# Antibody substitutions at the surface of ribonuclease VapC

The target is ribonuclease VapC from Pseudomonadota: MILLDTSVWIDHFRQKDAQVAAILQSGLALTHPFVIGELACGSLKSRTSILGLLGTLPQARAAREHEALFFIDRHKLMGQGIGYIDAHLLAATALTEGAKLWTRDKRLGALAQRLELAYLKAAH

The starting antibody Fv, numbered sequentially along each chain: VH: QITLKESGPTLVKPTQTLTLTCTFSGFSIDTDGLAASWIRQPPGKALEWLASIFDLGLPLNNPSLKSRLTVTKDTSKNQVVLTMTNMDPVDTATYYCARLLILESKTFFFDIWGQGTLVTVSS VL: DIQMTQSPSSLSTSVGDRVTITCRASQDIRKRLAWYQQKPGKAPKLLIYAASTLQSGVASRFSGSGSGTDFTFTISSLQPEDVATYFCQQGYRYPATFGQGTKLEIK

Folding the sequences together gives this model.
């Protein structure tokens, strides 16, 4: 299962991404309430379809506040150039068995890789 | 009047690829909050959702069928095409085109159905 | 996947009787449930969406209720034209899933 970050979704809506389409077709896409929330704050073309689709996809296990704070402390995520939402996505990925995080943010991606939570694109 | 009509072969041999077309009349398949969907029903069995494609070309396929399914749309013809590879006798079913409607950004259901087309897979 | 289980699997009753069919979801689906009627040799027809909202043009003898995991579909007074199979469908999460159906017949 692959948790798609907000940046991955936005890029797909602007210019279709074959890998995102393949993940959707294979039923491997995960969402997160904060990713949906970030998208909902934007100007979306086809807002009903996008938010409706995302609302029906499986969700990663969202960390509770205390779980996210514990995760930040345990993995030393402070001062790494990521925000609280980013930390929640890493925590949700870790809490969801077999999940990996796909992001276009370089700092978040590097942290995901360090924690062995990064989605590695297939080289086919 | 809103209508959906399935078209394509009614007999396919095992291992062949099935291609079905759904033609929509009375509304545009590029309408926000609507999706074109394919649903099948084997004789005497339950309905099985196959795939949906939304107005942005966002495809969702039933994961139980893996990569056998491709759904594409042609907005200029108001048509949606289902391609299903490696057909087997267990895929014998009536194939329906249906319109998926999303209400209040969350619940979805199939409000309008085509008449269906029986596809038989046999030697 | 969210499993939808209907009860009973078949039902035979008389014209004018009250009919009750239940549908259970394997997890909480809020009120995101639809009911369909399928007559022999025909496509399904949407009767009820959002658990209790009657689709336009559907007779008022049909009704639905419930939330969470347990849902009920009712025909207040069975008519001869109601001979059909009835399905529930969850509209909460992909993949869309249907109940196995309840076949309704008249004695």
């Amino acid at each position: 299962m692959i948790l798609l970050d907000t940046s991955v979704w936005i890029d797909h809506f602007r210019q279709k991404d074959a890998q995102v389409a393949a993940i959707l077709q294979s039923g491997l896409a995960l969402t997160h309430p904060f990713v949906i929330g970030e998208l909902a704050c934007g100007s979306l073309k086809s807002r009903t379809s996008i938010l409706g689709l995302l609302g029906t996809l499986p969700q990663a296990r969202a960390a509770r506040e205390h779980e996210a704070l514990f995760f930040i402390d345990r993995h030393k995520l402070m001062g790494q150039g990521i925000g609280y939402i980013d930390a929640h996505l890493l925590a949700a990925t870790a809490l969801t068995e077999g999940a990996k995080l796909w992001t276009r943010d370089k700092r978040l991606g590097a942290l995901a890789q360090r924690l062995e939570l990064a989605y590695l694109k297939a080289a086919h | 009047q809103i209508t959906l009509k399935e078209s394509g072969p009614t007999l396919v041999k095992p291992t062949q690829t099935l291609t079905l077309t759904c033609t929509f009349s009375g509304f545009s398949i590029d309408t926000d909050g609507l999706a074109a969907s394919w649903i099948r029903q084997p004789p005497g069995k339950a309905l099985e959702w196959l795939a949906s494609i939304f107005d942005l070309g966002l495809p969702l396929n039933n994961p139980s069928l893996k990569s056998r399914l491709t759904v594409t749309k042609d907005t200029s013809k108001n048509q949606v095409v289902l391609t299903m590879t490696n057909m087997d006798p267990v895929d014998t079913a009536t194939y329906y085109c249906a319109r998926l409607l999303i209400l209040e950004s969350k619940t979805f259901f199939f409000d309008i159905w085509g008449q269906g087309t029986l596809v038989t897979v046999s030697s | 996947d969210i499993q939808m289980t209907q009860s009973p699997s078949s039902l035979s009753t008389s014209v004018g009787d009250r009919v009750t069919i239940t549908c259970r979801a394997s997890q909480d689906i809020r009120k995101r449930l639809a009911w369909y009627q399928q007559k022999p040799g025909k496509a399904p027809k949407l009767l009820i969406y959002a658990a209790s909202t009657l689709q336009s043009g559907v007779a008022s003898r049909f009704s639905g209720s419930g939330s969470g995991t347990d849902f009920t579909f009712t025909i207040s007074s069975l008519q001869p034209e109601d001979v059909a199979t009835y399905f529930c469908q969850q509209g909460y999460r992909y993949p869309a899933t249907f109940g196995q159906g309840t076949k309704l017949e008249i004695k």

All structures here, and the effect of every substitution, come from computer prediction rather than measurement.

## Heavy CDR-H2 and light CDR-L3

What happens when heavy F54V puts a small branched side chain in place of an aromatic ring? The design comes out far behind in the prediction, so the starting sequence remains the parent, the best design so far and the one the next is built on. Heavy F54, in CDR-H2, rests against L53 on a target helix. With valine, the antibody cannot be placed on the target reliably, so there are no new contacts to read. Valine is plausibly too short to fill the space the ring occupies.

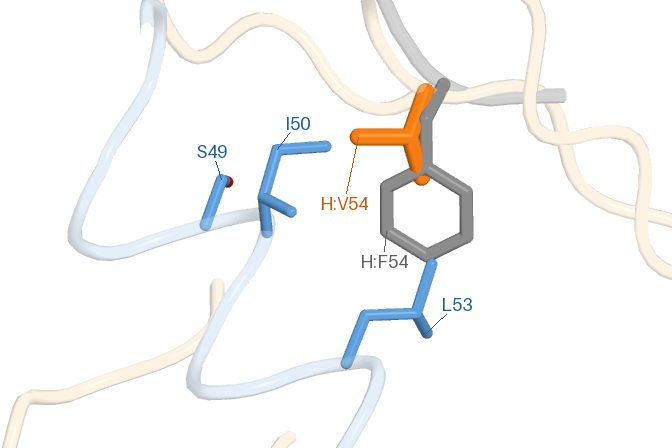
Heavy F54V beside target S49, I50 and L53, with the old side chain in gray, the new one in orange and target residues in blue. The close-ups each come from a single predicted structure, whose polar contacts are dashed; only those that persist from model to model count as bonds in the text.

What about adding a ring two positions along, with heavy L56F? Predicted binding is about unchanged, and the parent stays. The leucine lies against target F13, S46 and I50. Phenylalanine keeps these, reaches target S49 and L53, and makes a backbone hydrogen bond to target K16. Meanwhile heavy L58 trades target L53 for A21 and L24, and heavy D32 loses its hydrogen bond to the backbone of target R47. In this parent, the gains and losses may cancel.

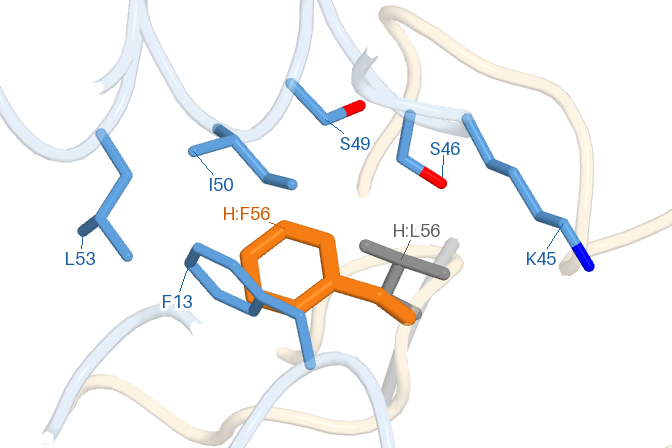
Heavy L56F among target F13, K45, S46, S49, I50 and L53.

How does light R93L, which removes a positive charge from CDR-L3, fare? It draws level with the parent in the prediction and is not kept. The arginine donates a hydrogen bond to the backbone of target G55, whereas leucine leans on target T56. A nonpolar contact can apparently stand in for the polar one.

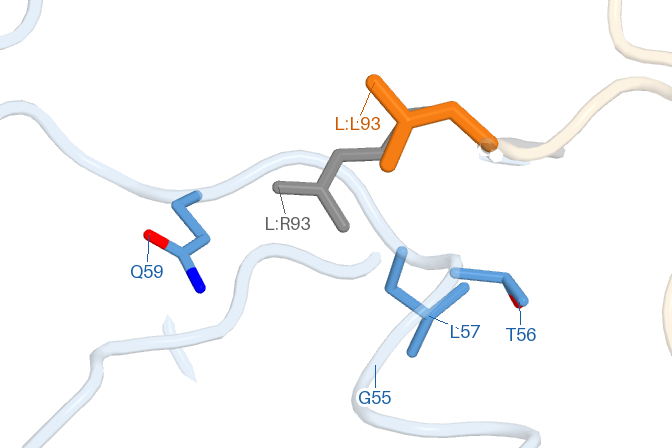
Light R93L near target G55, T56, L57 and Q59.

## The CDR3 loops along the target helix

What follows when heavy K106G strips a side chain from CDR-H3? The substitution is predicted to strengthen binding, and this design becomes the parent. The lysine only grazes target T56, and glycine only grazes target G52, G55 and T56. The clearer changes are elsewhere: heavy E104 gains a salt bridge with target R47 and a contact with target T48, although heavy L58 slips off target L53 and light Y94 eases away from target T56. Removing bulk, or freeing the backbone, may let the loop settle along the helix.

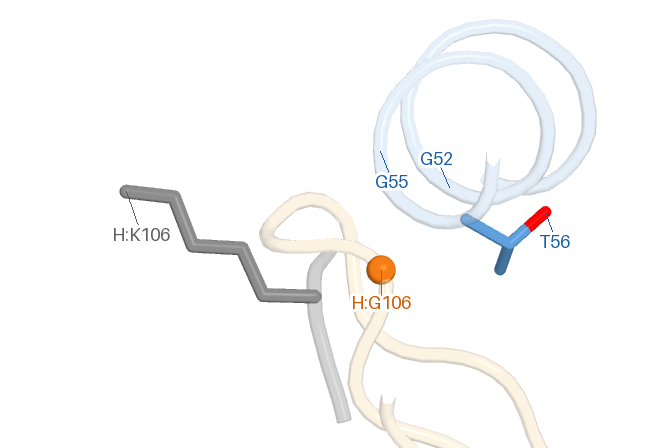
Heavy K106G opposite target G52, G55 and T56.

And if that glutamate becomes a proline, in heavy E104P? This design falls behind in the prediction and is set aside. In the parent, heavy E104 pairs with target R47 and lies along target T48 and L51, while proline just brushes T48. Contacts appear in CDR-H2, between heavy F54 and target S49, heavy L58 and target L53, and heavy P59 and target A21. The lost contacts or the stiffer backbone could cost this particular parent something, but one comparison cannot show that the salt bridge is required.

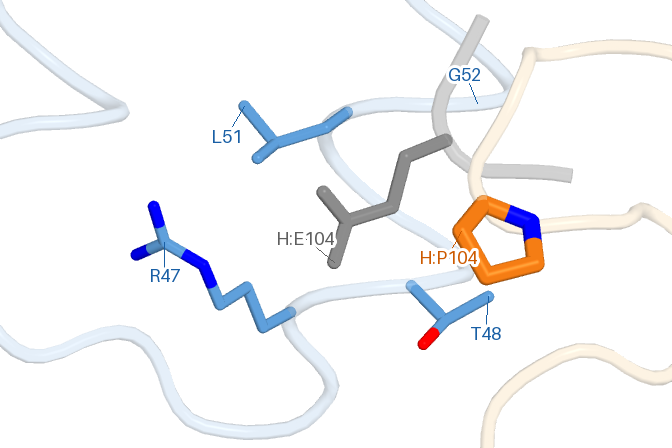
Heavy E104P facing target R47, T48, L51 and G52.

What difference does a single hydroxyl make, when light Y94F removes it from CDR-L3? The design comes out ahead in the prediction, and the substitution is carried forward. The parent's tyrosine makes only glancing contact with target T56, but phenylalanine sits firmly against it. Threonine offers a methyl group as well as a hydroxyl, and a wholly nonpolar ring may fit against it more easily, having no polar group of its own to accommodate.

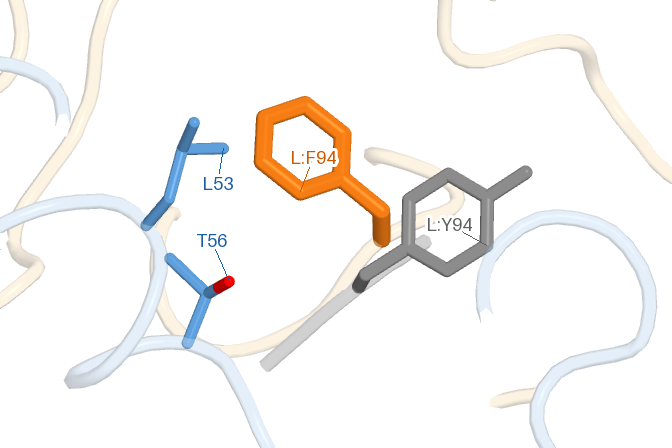
Light Y94F with target L53 and T56.

How does the helix receive a polar side chain, as heavy I102Q supplies in CDR-H3? Binding is predicted to weaken, so isoleucine stays. It lies over target G52, where the absence of a side chain leaves the helix backbone exposed. Glutamine keeps that contact and even adds a hydrogen bond to the same backbone, so the contacts alone do not explain the result. Perhaps the new bond fails to repay the cost of taking a flexible amide out of water.

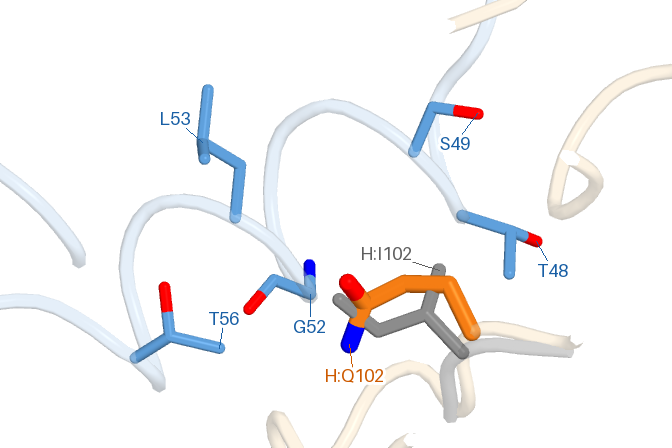
Heavy I102Q alongside target T48, S49, G52, L53 and T56.

## Heavy CDR-H1 and CDR-H3

What does heavy D32H do in CDR-H1, where the target helix begins? It puts the design far behind in the prediction, and aspartate is retained. Heavy D32 nestles against target S46 and T48, hydrogen bonding to the backbone of target R47, T48 and S49 and to the side chains of the last two. Histidine keeps only the contact with target S46. Heavy E104 also loses target R47 and L51, and light R32 loses its bond to target G55, while heavy L58 and P59 pick up contacts. The first turn of a helix exposes backbone NH groups that suit a compact carboxylate, and a bulkier, mostly neutral ring probably cannot cap them.

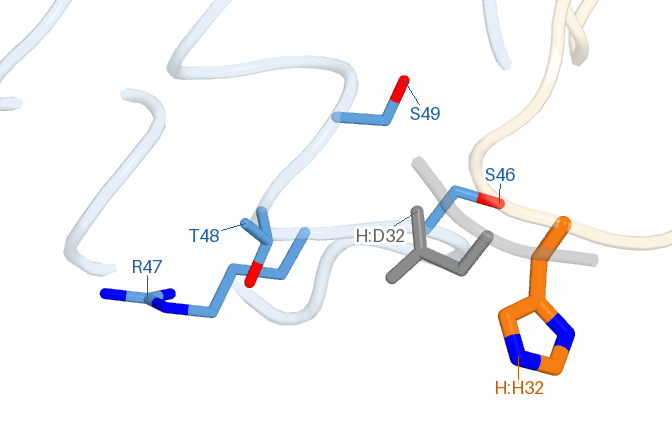
Heavy D32H next to target S46, R47, T48 and S49.

Suppose heavy G106Y sets an aromatic ring where CDR-H3 now has glycine: what then? The prediction is for much weaker binding, and glycine remains. Tyrosine does press against target L51 and G52, where glycine hardly reaches the helix, and heavy F54 and L58 gain contacts too. But heavy E104 loses its hold on target R47, T48 and L51. Since glycine outranks both lysine and tyrosine, the likely lesson is that a large side chain here disturbs the seating of the whole loop.

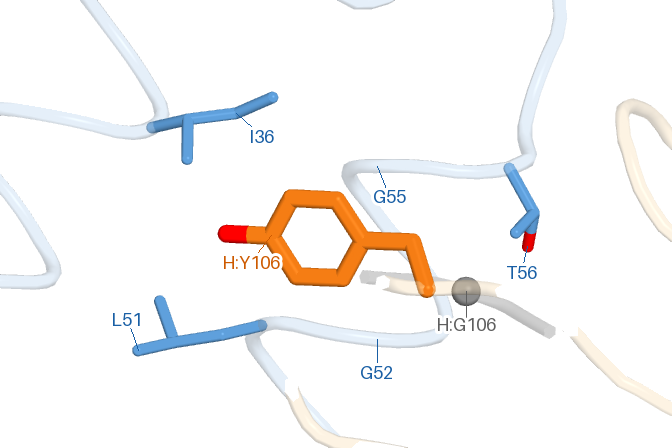
Heavy G106Y with target I36, L51, G52, G55 and T56.

How does heavy E104P fare in a parent that carries light F94? This time the prediction shows no real difference, and the parent keeps its glutamate. Proline again gives up the salt bridge to target R47 and the contact with target L51, though now it stays well seated against target T48. That may soften the loss, and the salt bridge looks dispensable in this background.

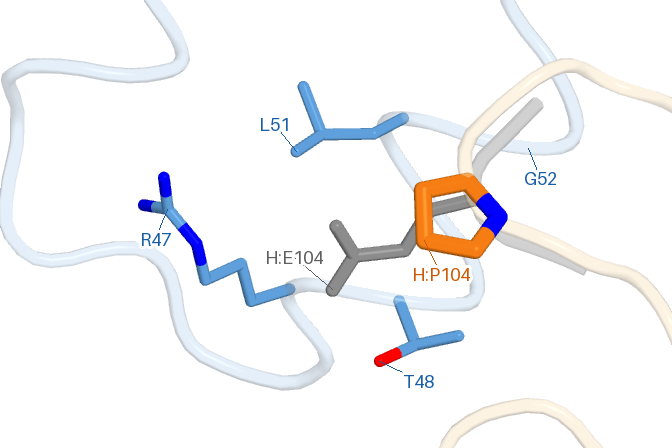
Heavy E104P shown with target R47, T48, L51 and G52.

What comes of heavy L34N, which swaps a greasy CDR-H1 side chain for a polar one of similar size? The two designs are about even in the prediction, and leucine stays. Both residues only skim target S49. With so little contact either way, the target seems indifferent to the change in chemistry.

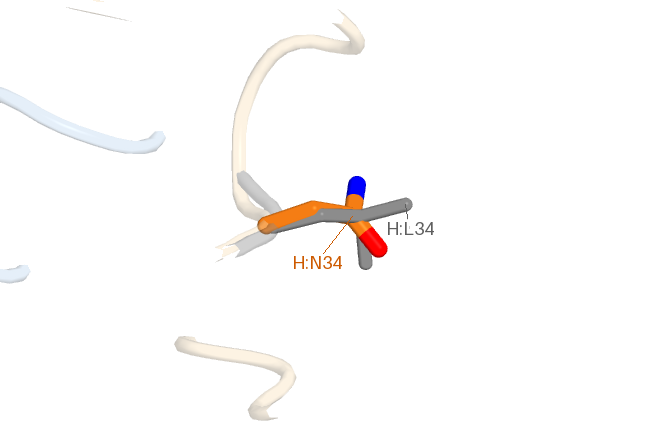
Heavy L34N, with no target residue close enough to be drawn.

What if heavy F108L exchanges a CDR-H3 ring for a smaller side chain that is still nonpolar? The substitution is predicted to weaken binding and is dropped. Phenylalanine rests on target T56, which leucine scarcely reaches. Being hydrophobic is apparently not enough here, and the length and broad face of the ring probably maintain the contact.

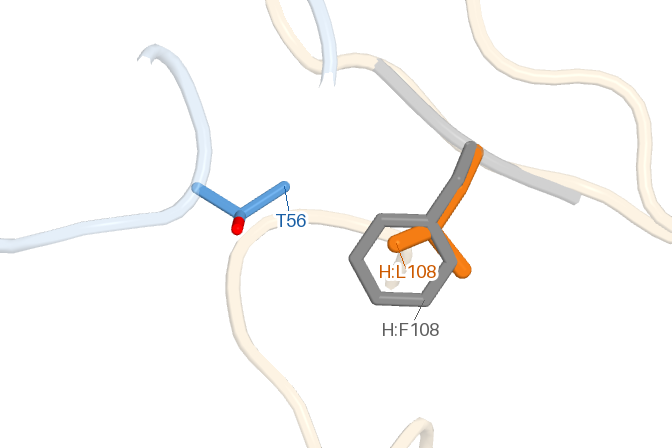
Heavy F108L beside target T56.

## The loops flanking the helix

Where does heavy F54W, with its larger ring system in CDR-H2, land? It comes out about level in the prediction, so phenylalanine is kept. The firm contact with target L53 gives way to slight ones with target S49 and L53. Set beside the result for valine, this suggests that the position needs aromatic bulk more than one exact contact.

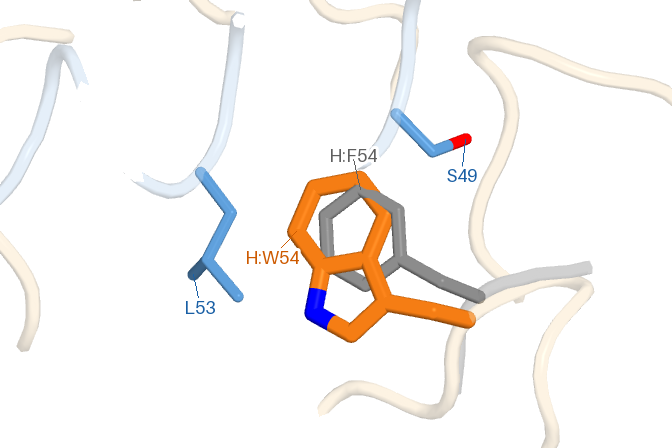
Heavy F54W near target S49 and L53.

What is the effect of light R93K, which trades one positive side chain for another? The design comes out behind in the prediction, and arginine stays. In the current parent, light R93 lies against target T56 and P58. Lysine only brushes target T56, and the salt bridge between heavy E104 and target R47 disappears as well. Because neutral leucine is tolerated in the starting design, close contact with this end of the helix seems to count for more than charge.

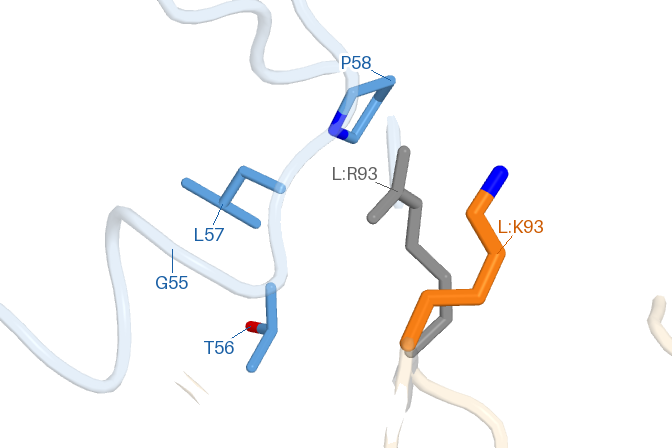
Light R93K by target G55, T56, L57 and P58.

And in CDR-L1, what does light R32Y bring? Weaker binding is predicted, leaving the parent as it is. The arginine hydrogen bonds to the backbone of target G55, whereas tyrosine finds no consistent contact with the target. Backbone carbonyls near the end of a helix often lack partners, and a long, flexible, positive donor may reach one where a rigid ring cannot.

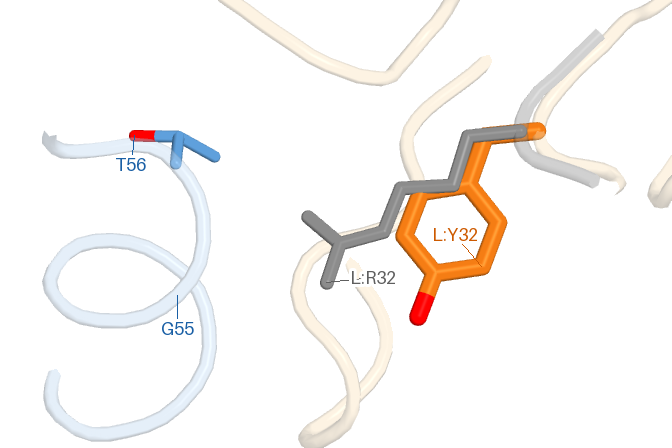
Light R32Y with target G55 and T56.

What does heavy L56F do now that heavy G106 and light F94 are in place? It comes out ahead in the prediction and joins the parent. Phenylalanine keeps the leucine's contacts with target F13, S46 and I50 and adds target S49, though a backbone hydrogen bond to target K16 goes. Heavy L58 gains target A21. Unlike in the starting design, heavy D32 loses no bond, so the ring may now add contact without disturbing the helix cap. Which of the two earlier substitutions makes the difference is not isolated.

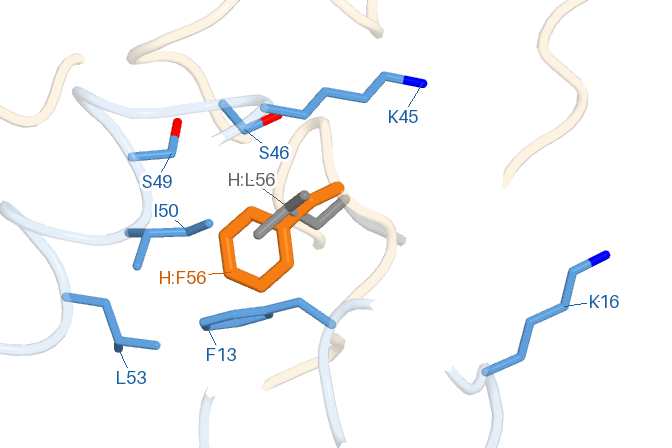
Heavy L56F among target F13, K16, K45, S46, S49, I50 and L53.

What happens when heavy E104A trims the CDR-H3 glutamate to a methyl group? Predicted binding holds about steady, and the parent is unchanged. The salt bridge with target R47 is gone, and alanine only grazes target T48, L51 and G52. Together with the second proline result, this suggests that an attractive-looking charge pair can contribute little, perhaps because water serves both partners nearly as well.

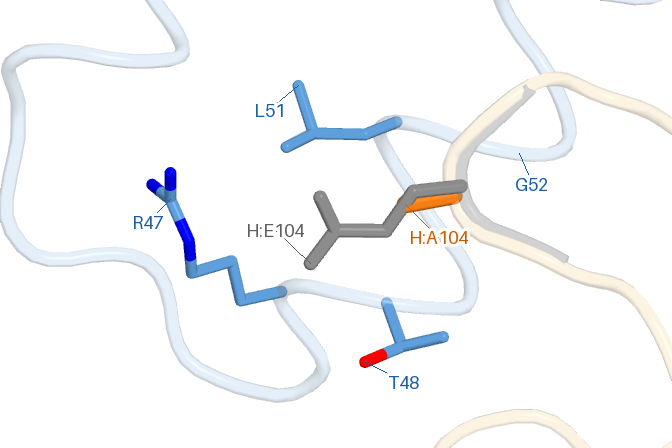
Heavy E104A facing target R47, T48, L51 and G52.

## The interface as a whole

The best design carries heavy L56F/K106G and light Y94F, and it comes out far ahead of the start in the prediction, with a confidently modelled interface.

Its sequence is: VH: QITLKESGPTLVKPTQTLTLTCTFSGFSIDTDGLAASWIRQPPGKALEWLASIFDFGLPLNNPSLKSRLTVTKDTSKNQVVLTMTNMDPVDTATYYCARLLILESGTFFFDIWGQGTLVTVSS VL: DIQMTQSPSSLSTSVGDRVTITCRASQDIRKRLAWYQQKPGKAPKLLIYAASTLQSGVASRFSGSGSGTDFTFTISSLQPEDVATYFCQQGYRFPATFGQGTKLEIK

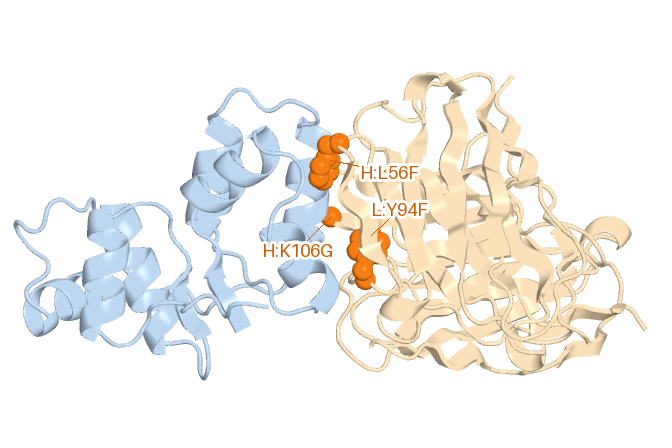
The whole final complex, with the target in pale blue, the binder in pale orange and the side chains that differ from the start as orange spheres.

So what does VapC want from a binder? The predictions favor a grip along the target helix from R47 to T56, with polar groups at its ends and nonpolar ones along its face. At the beginning, they favor aspartate at heavy 32, with heavy G33 and D55 adding hydrogen bonds nearby. At the far end, they favor arginine at light 32 for the backbone of target G55, phenylalanines at heavy 108 and light 94 around target T56, and a side chain at light 93 that makes close contact, as arginine or leucine does.

In between, the predictions favor a large aromatic at heavy 54, nonpolar isoleucine at heavy 102 over target G52, and glycine at heavy 106. With the other substitutions present, they also favor phenylalanine at heavy 56, against target F13 and I50. Heavy 34 tolerates asparagine, and heavy 104 tolerates change in the later parents. They argue against shrinking the rings at heavy 54 and 108, putting histidine in place of the capping aspartate, or crowding heavy 106, and also against glutamine at heavy 102, lysine at light 93 and tyrosine at light 32.